# Mutating a minibinder against a Spongiactinospora calmodulin-binding protein

The target is a calmodulin-binding protein from Spongiactinospora.

Target sequence: MRRIAGRAGAALAAVVLAGTLAPPAQAEVKAYFEFEYPPNAGKWVIKLVEPAKIQHARDLLSGATNADPHVKGWIVKVRAPHNDKWSWHYDPHSITFIARGSRSCDAPPAEVERRLAEVGDTFLPGRIWCPRRSRILREVR

Starting binder: QDIDDLYDDMASFAFRALRRRGALSEAEVRRRFRRYYRRYARAARRRGYPLRMTEDETYDGIARSAR

Predicted structure:
Amino acid sequence: MRRIAGRAGAALAAVVLAGTLAPPAQAEVKAYFEFEYPPNAGKWVIKLVEPAKIQHARDLLSGATNADPHVKGWIVKVRAPHNDKWSWHYDPHSITFIARGSRSCDAPPAEVERRLAEVGDTFLPGRIWCPRRSRILREVR
Amino acid sequence: QDIDDLYDDMASFAFRALRRRGALSEAEVRRRFRRYYRRYARAARRRGYPLRMTEDETYDGIARSAR
């Protein structure tokens, strides 16, 4: 990980004091978080692309909130680089934080992998996955 | 832009195009998808990321998820 802390940002703010560059709008708004399905039923990574949802994930990690600790979203039945362990991923644009998922969309990630062909048909209708025991572990990347 | 962003651009294009009934033929969607996939694949090779799925496998997985 090669993140340069905000000390350089302060110096850059000084360099751009005259407003020679537009204020840095977030050119790419993204963050990645690892979740688990306890106990020992697997871990996966989600990508969030909305500032409010990224902040909520960070608030869960810091303990600033305990509200809506679980995730719900749409399974894409193809591997993505951020979730490379699994043959699927959440569509980043579909992810929401919820207080509790329904039983009909609950499963551990290993079951999603094992039954991927059935996802959206007899298993996880609508390709909606809402792992009821999901727990955020850490921000990654 | 990292490889996951290039992947997301590719997938987002395909999802929108396939769900917009009739805007582009599937042949045209596949043709444009190929350009996205090539960009993604080149970036992955430069970074040493092993491509686990072919272009066709990637497209088909996205298409199954767009139905």
């Amino acid at each position: 990980m090669r993140r340069i802390a905000g000390r350089a940002g302060a110096a850059l703010a000084a360099v751009v004091l005259a407003g020679t560059l537009a204020p840095p709008a977030q050119a790419e708004v993204k963050a990645y978080f690892e979740f688990e399905y306890p106990p020992n039923a697997g871990k996966w990574v989600i990508k969030l692309v909305e500032p409010a949802k990224i902040q909520h994930a960070r608030d869960l990690l810091s303990g600033a909130t305990n509200a809506d600790p679980h995730v719900k979203g749409w399974i894409v039945k193809v591997r993505a680089p951020h979730n490379d362990k699994w043959s699927w991923h959440y569509d980043p644009h579909s992810i929401t934080f919820i207080a509790r998922g329904s039983r009909s969309c609950d499963a551990p990630p290993a079951e999603v992998e094992r039954r991927l062909a059935e996802v959206g048909d007899t298993f996880l209708p609508g390709r909606i996955w809402c792992p009821r025991r999901s727990r955020i572990l850490r921000e990654v990347r | 832009q990292d490889i996951d962003d290039l992947y997301d651009d590719m997938a987002s294009f395909a999802f929108r195009a396939l769900r917009r009934r009739g805007a582009l033929s599937e042949a045209e969607v596949r043709r444009r998808f190929r350009r996205y996939y090539r960009r993604y694949a080149r970036a992955a090779r430069r970074r040493g990321y092993p491509l686990r799925m072919t272009e066709d496998e990637t497209y088909d997985g996205i298409a199954r998820s767009a139905r």

All structures and outcomes here are computed predictions, so experiments might show something different.

## D4E

How would D4E change the interaction with the target?

It is predicted to weaken it greatly. In the binder's first helix, D4 hydrogen-bonds to target Y32 and H82, rests against P81 and forms a salt bridge with K47. Glutamate keeps the charge but adds a carbon, and no reliable pose emerges, suggesting that reach matters here.

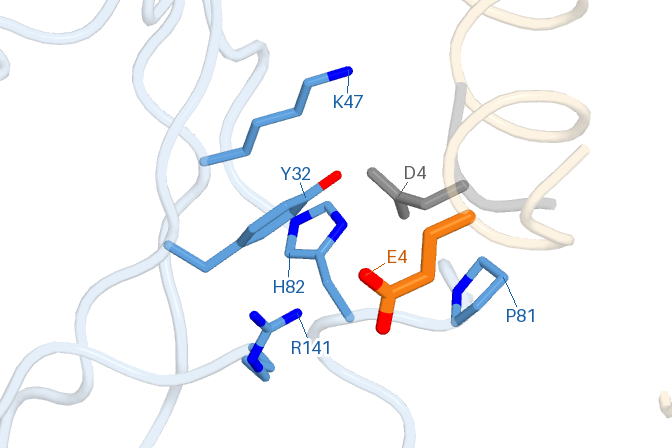
D4E beside target Y32, K47, P81 and H82, with the old side chain gray, the new one orange and target residues blue. Each close-up shows one of several predicted models, with close polar atoms joined by dashes; the discussion ignores those that don't recur across predictions.

## Y7E

What is the expected effect of Y7E?

It is expected to diminish binding sharply. Binder Y7, in the first helix, lies against target A80, P81 and H89 and hydrogen-bonds to the R79 backbone. The mutant's placement is uncertain, but a charged side chain is probably a poor substitute for a ring on this largely nonpolar patch.

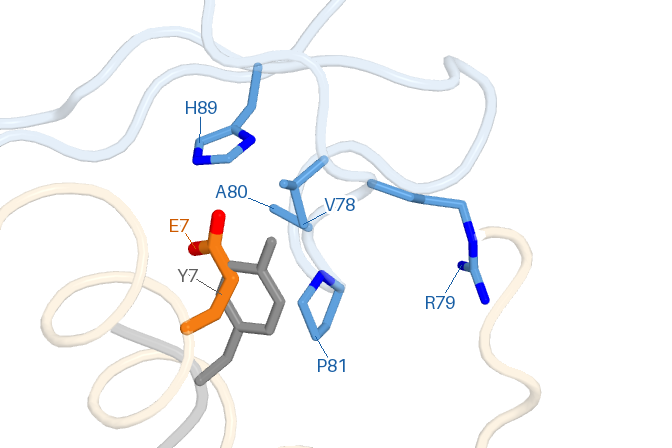
Y7E with target R79, A80, P81 and H89.

## S65G

Is binding tighter, looser or the same with S65G?

Looser, by prediction. In the binder's third helix, S65 touches target V76 and R127, hydrogen-bonds to the K77 backbone, and bonds to R127 through its own backbone. Glycine yields no dependable pose; losing the hydroxyl and loosening the helix could both contribute.

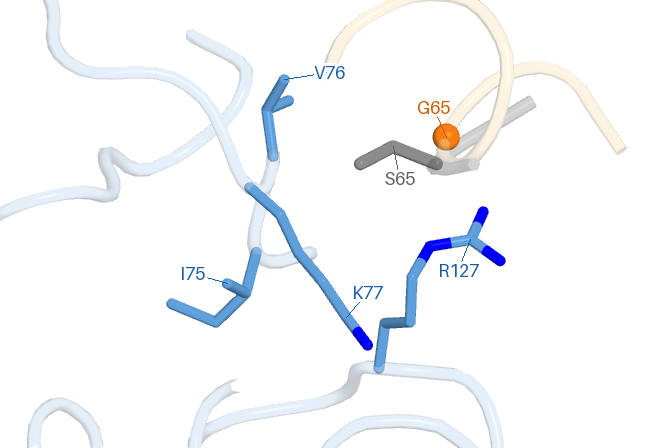
S65G with target V76, K77 and R127.

## D4H

How does D4H rate as a modification?

Very harmful, according to the model, which cannot place the mutant with confidence. Histidine is bulkier than aspartate and lacks its negative charge, so it probably fits poorly among target Y32, K47 and H82.

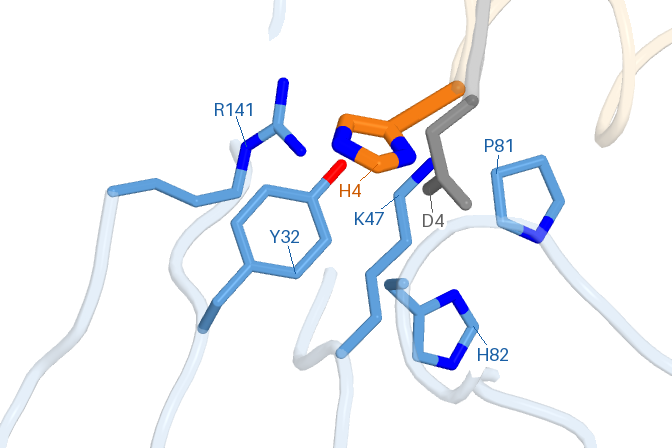
D4H laid onto the incumbent's pose, with target Y32, K47 and H82.

## D5W/Y7L/S65Y

Is D5W/Y7L/S65Y affinity-enhancing, affinity-reducing or neutral?

It is predicted to be strongly affinity-reducing. The binder gives up D5, a first-helix acid paired with target K30 and K47, along with the ring against target P81 and the small serine beside target V76. The complex is too uncertain to read, and no single mutation can be blamed.

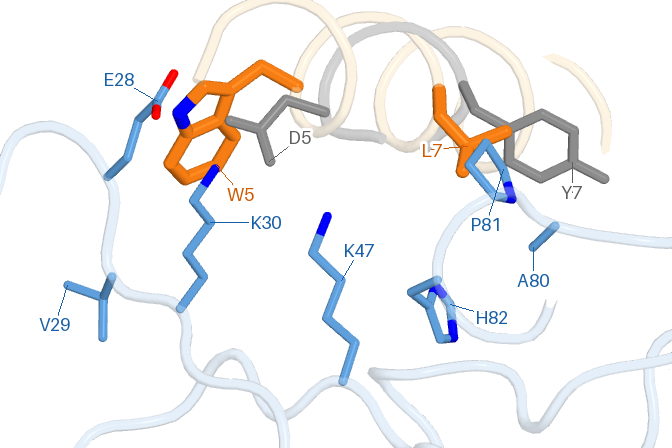
Y7L and D5W laid onto the incumbent's pose, with target K30, K47, A80 and P81.

## G61Y

Does G61Y make the binder bind better?

No, modelled binding is far worse. Binder G61, in the third helix, only grazes target K77 and V78. Tyrosine leaves no trustworthy pose, perhaps because a large side chain hinders the helix's approach.

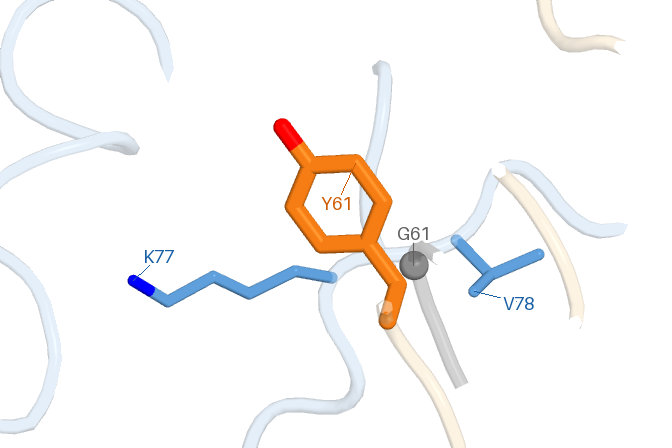
G61Y with target K77 and V78.

## R64E

What would R64E do to the interaction?

It would strengthen it greatly, the model predicts. Binder R64, in the third helix, makes only slight contact with target K77 and R127, which share its positive charge. Glutamate settles against K77 and forms a salt bridge, plausibly turning repulsion into attraction. This design replaces the starting binder as the incumbent.

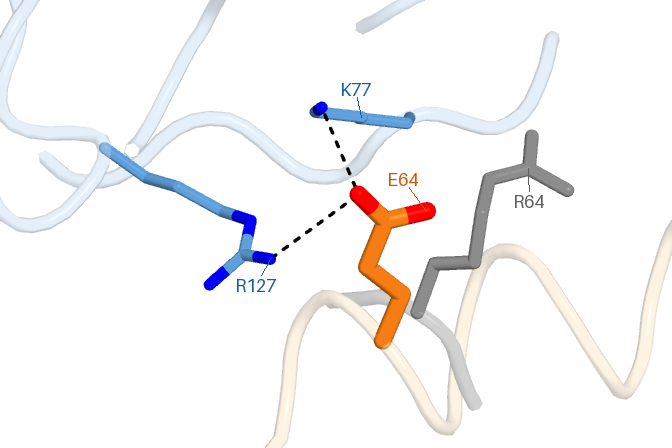
R64E with target K77 and R127.

## D4E on the R64E background

What effect is expected from D4E now?

Binding is expected to fall steeply. This time there is a pose to inspect: binder E4 still touches target Y32, P81 and H82 and keeps its hydrogen bonding to H82, but loses the Y32 hydrogen bond and the K47 salt bridge. The longer side chain seems to carry the carboxylate out of position.

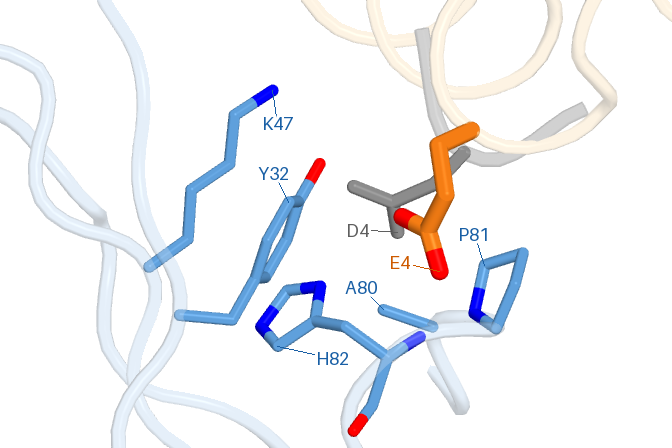
D4E with target Y32, K47, P81 and H82.

## D5E

What is the verdict on D5E: tighter, looser or the same?

Much looser, as computed. Binder D5 forms salt bridges with target K30 and K47, whereas E5 loses them and sits near the like-charged target E28. The pose also shifts, separating binder D4 from target Y32 and K47. A small extension apparently disturbs the surrounding polar network.

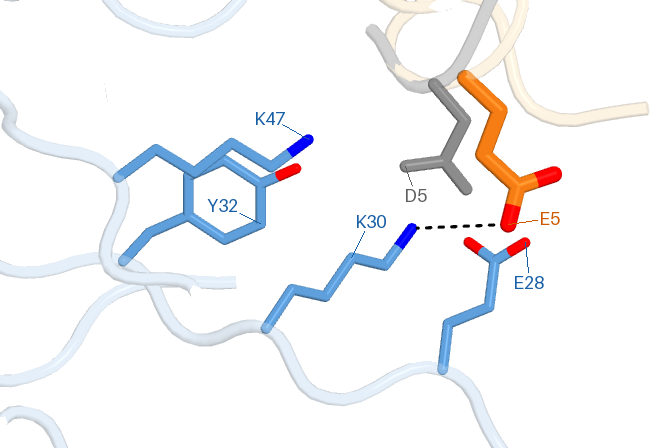
D5E with target E28, K30, Y32 and K47.

## G61Q

How should G61Q be rated?

Most likely very harmful, going by the prediction. Where binder G61 skims target K77 and V78, glutamine gives no convincing bound arrangement. A flexible polar residue fares poorly just as tyrosine does, which hints that added bulk is the problem.

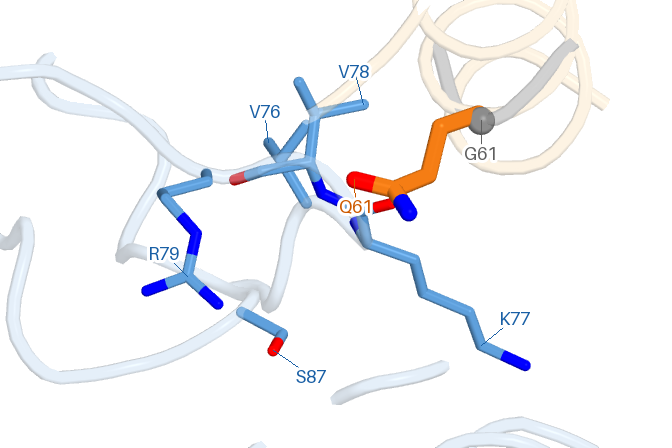
G61Q laid onto the incumbent's pose, with target V76, K77, V78 and R79.

## M53L

Which category fits M53L: enhancing, reducing or neutral?

Strongly reducing, in predicted affinity. M53, in a binder loop, leans on target V78, while leucine only brushes V78 and R79. Binder Y7 also loses its V78 contact and trades a hydrogen bond with target H89 for one with the R79 backbone. Methionine's longer, unbranched chain may reach where leucine cannot.

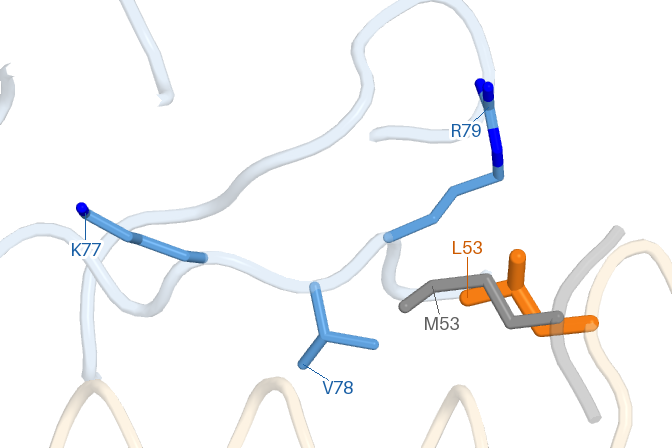
M53L with target K77, V78 and R79.

## Y7F

Does Y7F improve binding?

Yes, predicted binding goes up. Phenylalanine keeps the ring's contacts with target V78, A80, P81 and H89, giving up the hydrogen bond to H89. Elsewhere, binder S12 gains a hydrogen bond to target H93. The ring appears to be the useful part, and the hydroxyl may cost more to bury than it repays. Y7F joins R64E in the incumbent.

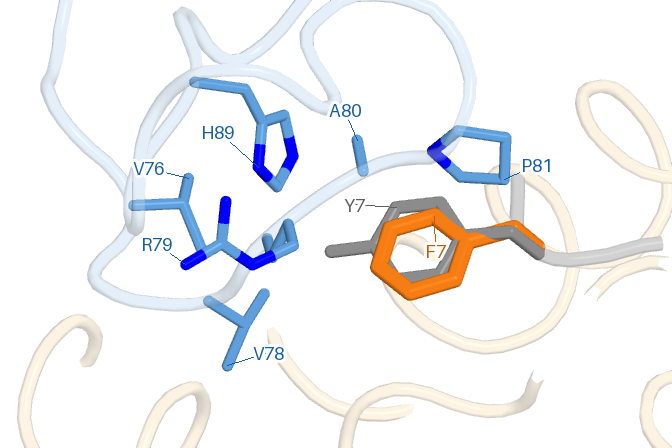
Y7F with target V78, A80, P81 and H89.

## D4E on the Y7F/R64E background

How would D4E alter this incumbent's interaction?

It is again predicted to weaken it severely. Binder E4 loses the hydrogen bond to target Y32 and the salt bridge to K47. Binder D5, S12 and F15 also lose links to target K47, H93 and W74, respectively, so the disturbance seems to spread along the helix.

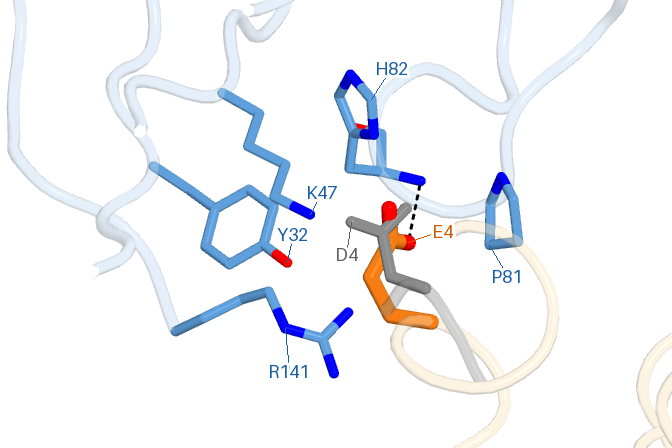
D4E with target Y32, K47, H82 and R141.

## E57L/T58F/G61Y

In short, what should be expected of E57L/T58F/G61Y?

It is expected to diminish binding greatly. All three original third-helix residues lightly touch target V78. Binder F58 and Y61 now press against it, while L57 makes no lasting contact and M53 loses its hold on V78. The rings may crowd out the methionine, although the mutations' effects cannot be separated.

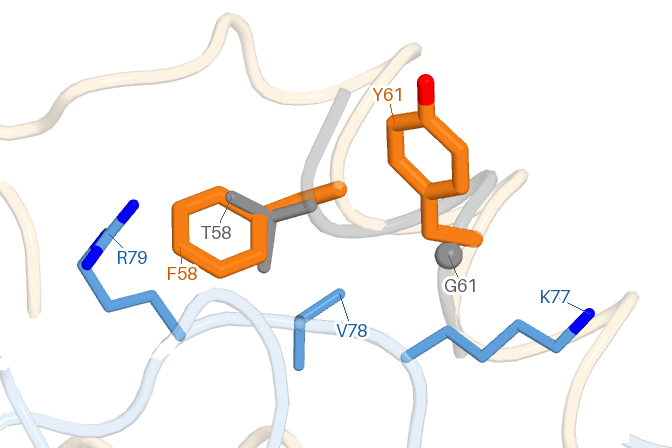
G61Y and T58F with target K77, V78 and R79.

## F15R/T58N/I62F

Does F15R/T58N/I62F come out tighter, looser or the same?

Tighter, in the model. In the binder's first helix, position 15 exchanges contact with target W74 for a salt bridge with D91. In the third, F62 covers target V76 as well as the V78 that isoleucine reaches, and binder N58 stays marginal. Binder D4 meanwhile loses its target Y32 hydrogen bond, K47 salt bridge and P81 contact. The gains may outweigh those losses, but no mutation can be credited alone. All three enter the incumbent.

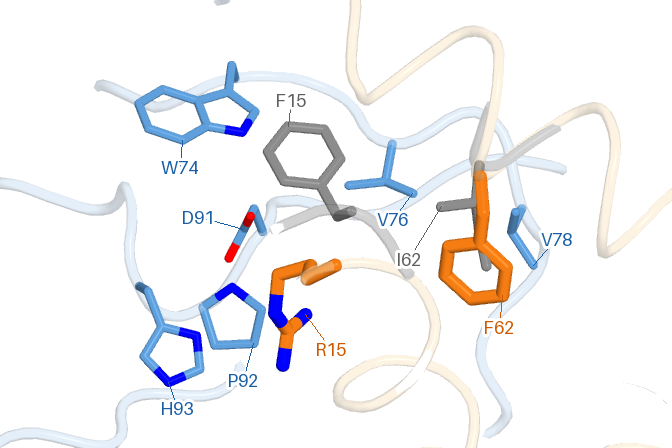
F15R and I62F with target W74, V76, V78 and D91.

## R67Q

What rating does R67Q earn?

Most likely neutral, by prediction. The binder's terminal R67 hydrogen-bonds to target R127 through its backbone, while Q67 makes only glancing contact. That bond at the chain's end seems to contribute little, and the incumbent keeps R67.

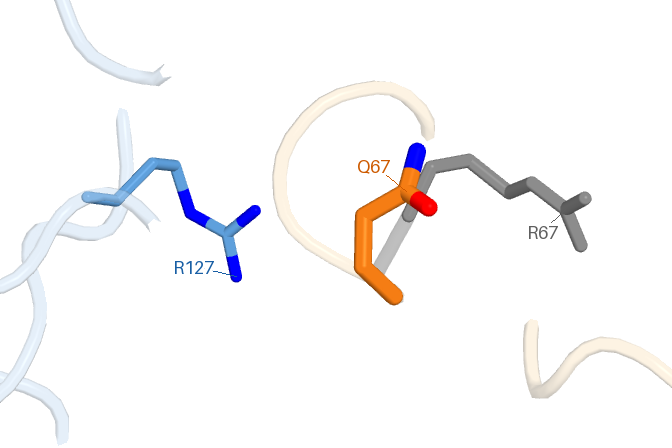
R67Q with target R127.

## Y40Q

Does Y40Q count as enhancing, reducing or neutral for affinity?

It is computed to be strongly reducing. Y40, in the binder's second helix, rests on target P81, whereas glutamine finds no stable partner. Binder D4 regains its hydrogen bond to target Y32, but binder S65 loses packing with target R127. Aromatic faces pair well with proline rings, which may explain the cost.

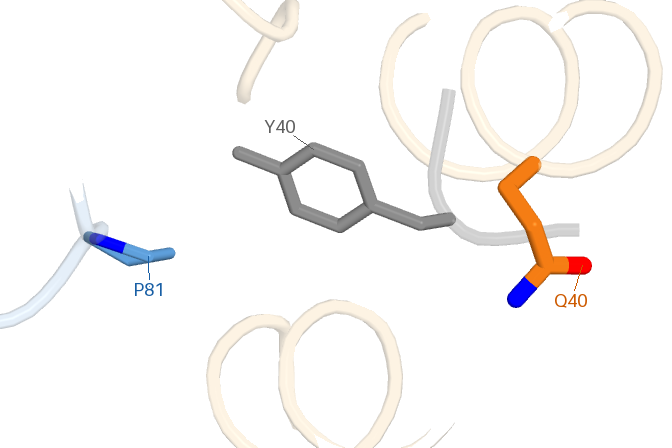
Y40Q with target P81.

## F7W

Does the binder do better with F7W?

No, it is predicted to bind far worse. Binder F7 touches target V78, R79, A80, P81 and H89. Tryptophan loses V78 and R79, and binder I3 comes away from target P81. The larger ring system probably cannot seat itself in the same way.

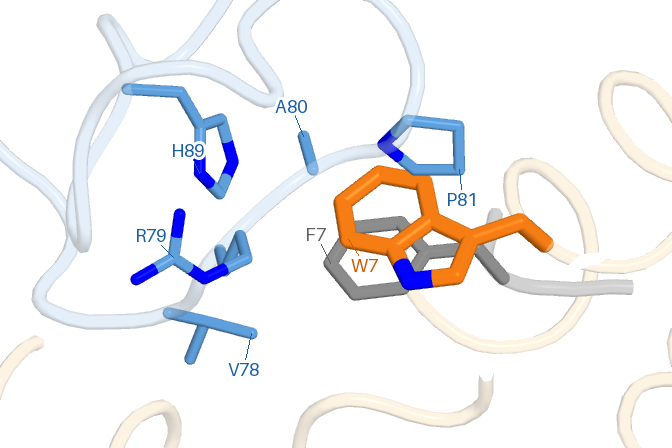
F7W with target V78, R79, A80, P81 and H89.

## F7V

How would F7V affect the interaction?

It would weaken it, according to the prediction. Of the phenylalanine's target contacts, valine keeps only P81, and binder Y40 loses touch with that proline. Binder D2 and D4 gain contacts, but valine seems too small to cover the patch. The incumbent stands.

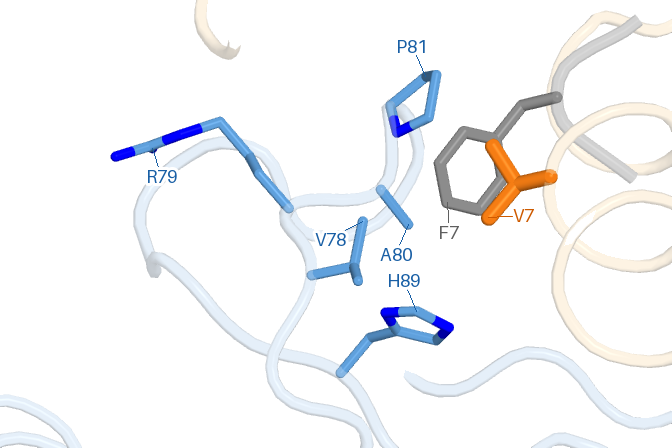
F7V with target V78, R79, A80, P81 and H89.

## What this target wants from a binder

The best design carries Y7F/F15R/T58N/I62F/R64E and is predicted to bind far better than the starting binder.

Final sequence: QDIDDLFDDMASFARRALRRRGALSEAEVRRRFRRYYRRYARAARRRGYPLRMTEDENYDGFAESAR

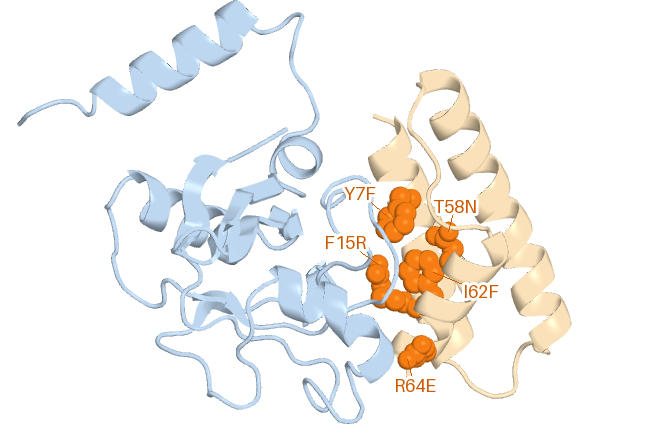
The final complex, with the target pale blue, the binder pale orange and side chains that differ from the start as orange spheres.

The predictions favor well-fitted nonpolar side chains along the target loop from V76 to P81. Phenylalanine is the best residue tried at binder position 7. Binder I3, Y40 and Y49 join it around target P81, while binder M53 and F62 cover target V78. A small serine at binder position 65 supplies a hydrogen bond to the loop's backbone.

Around this core, they favor complementary charges, most clearly binder E64 opposite target K77. In the final model, binder D4, D5 and D8 pair with target R141, K30 and K47, and binder R15 and R52 with target D91 and D84, respectively. Support for R15, N58 and F62 comes only as a group.

The predictions argue against lengthening the binder's aspartates at 4 and 5, placing histidine at 4, or adding bulk at 61. They also disfavor leucine at 53, glycine at 65, losing the ring at 7 or 40, and enlarging it at 7. Even substitutions that preserve charge or hydrophobicity can sharply lower predicted binding when their length or shape differs.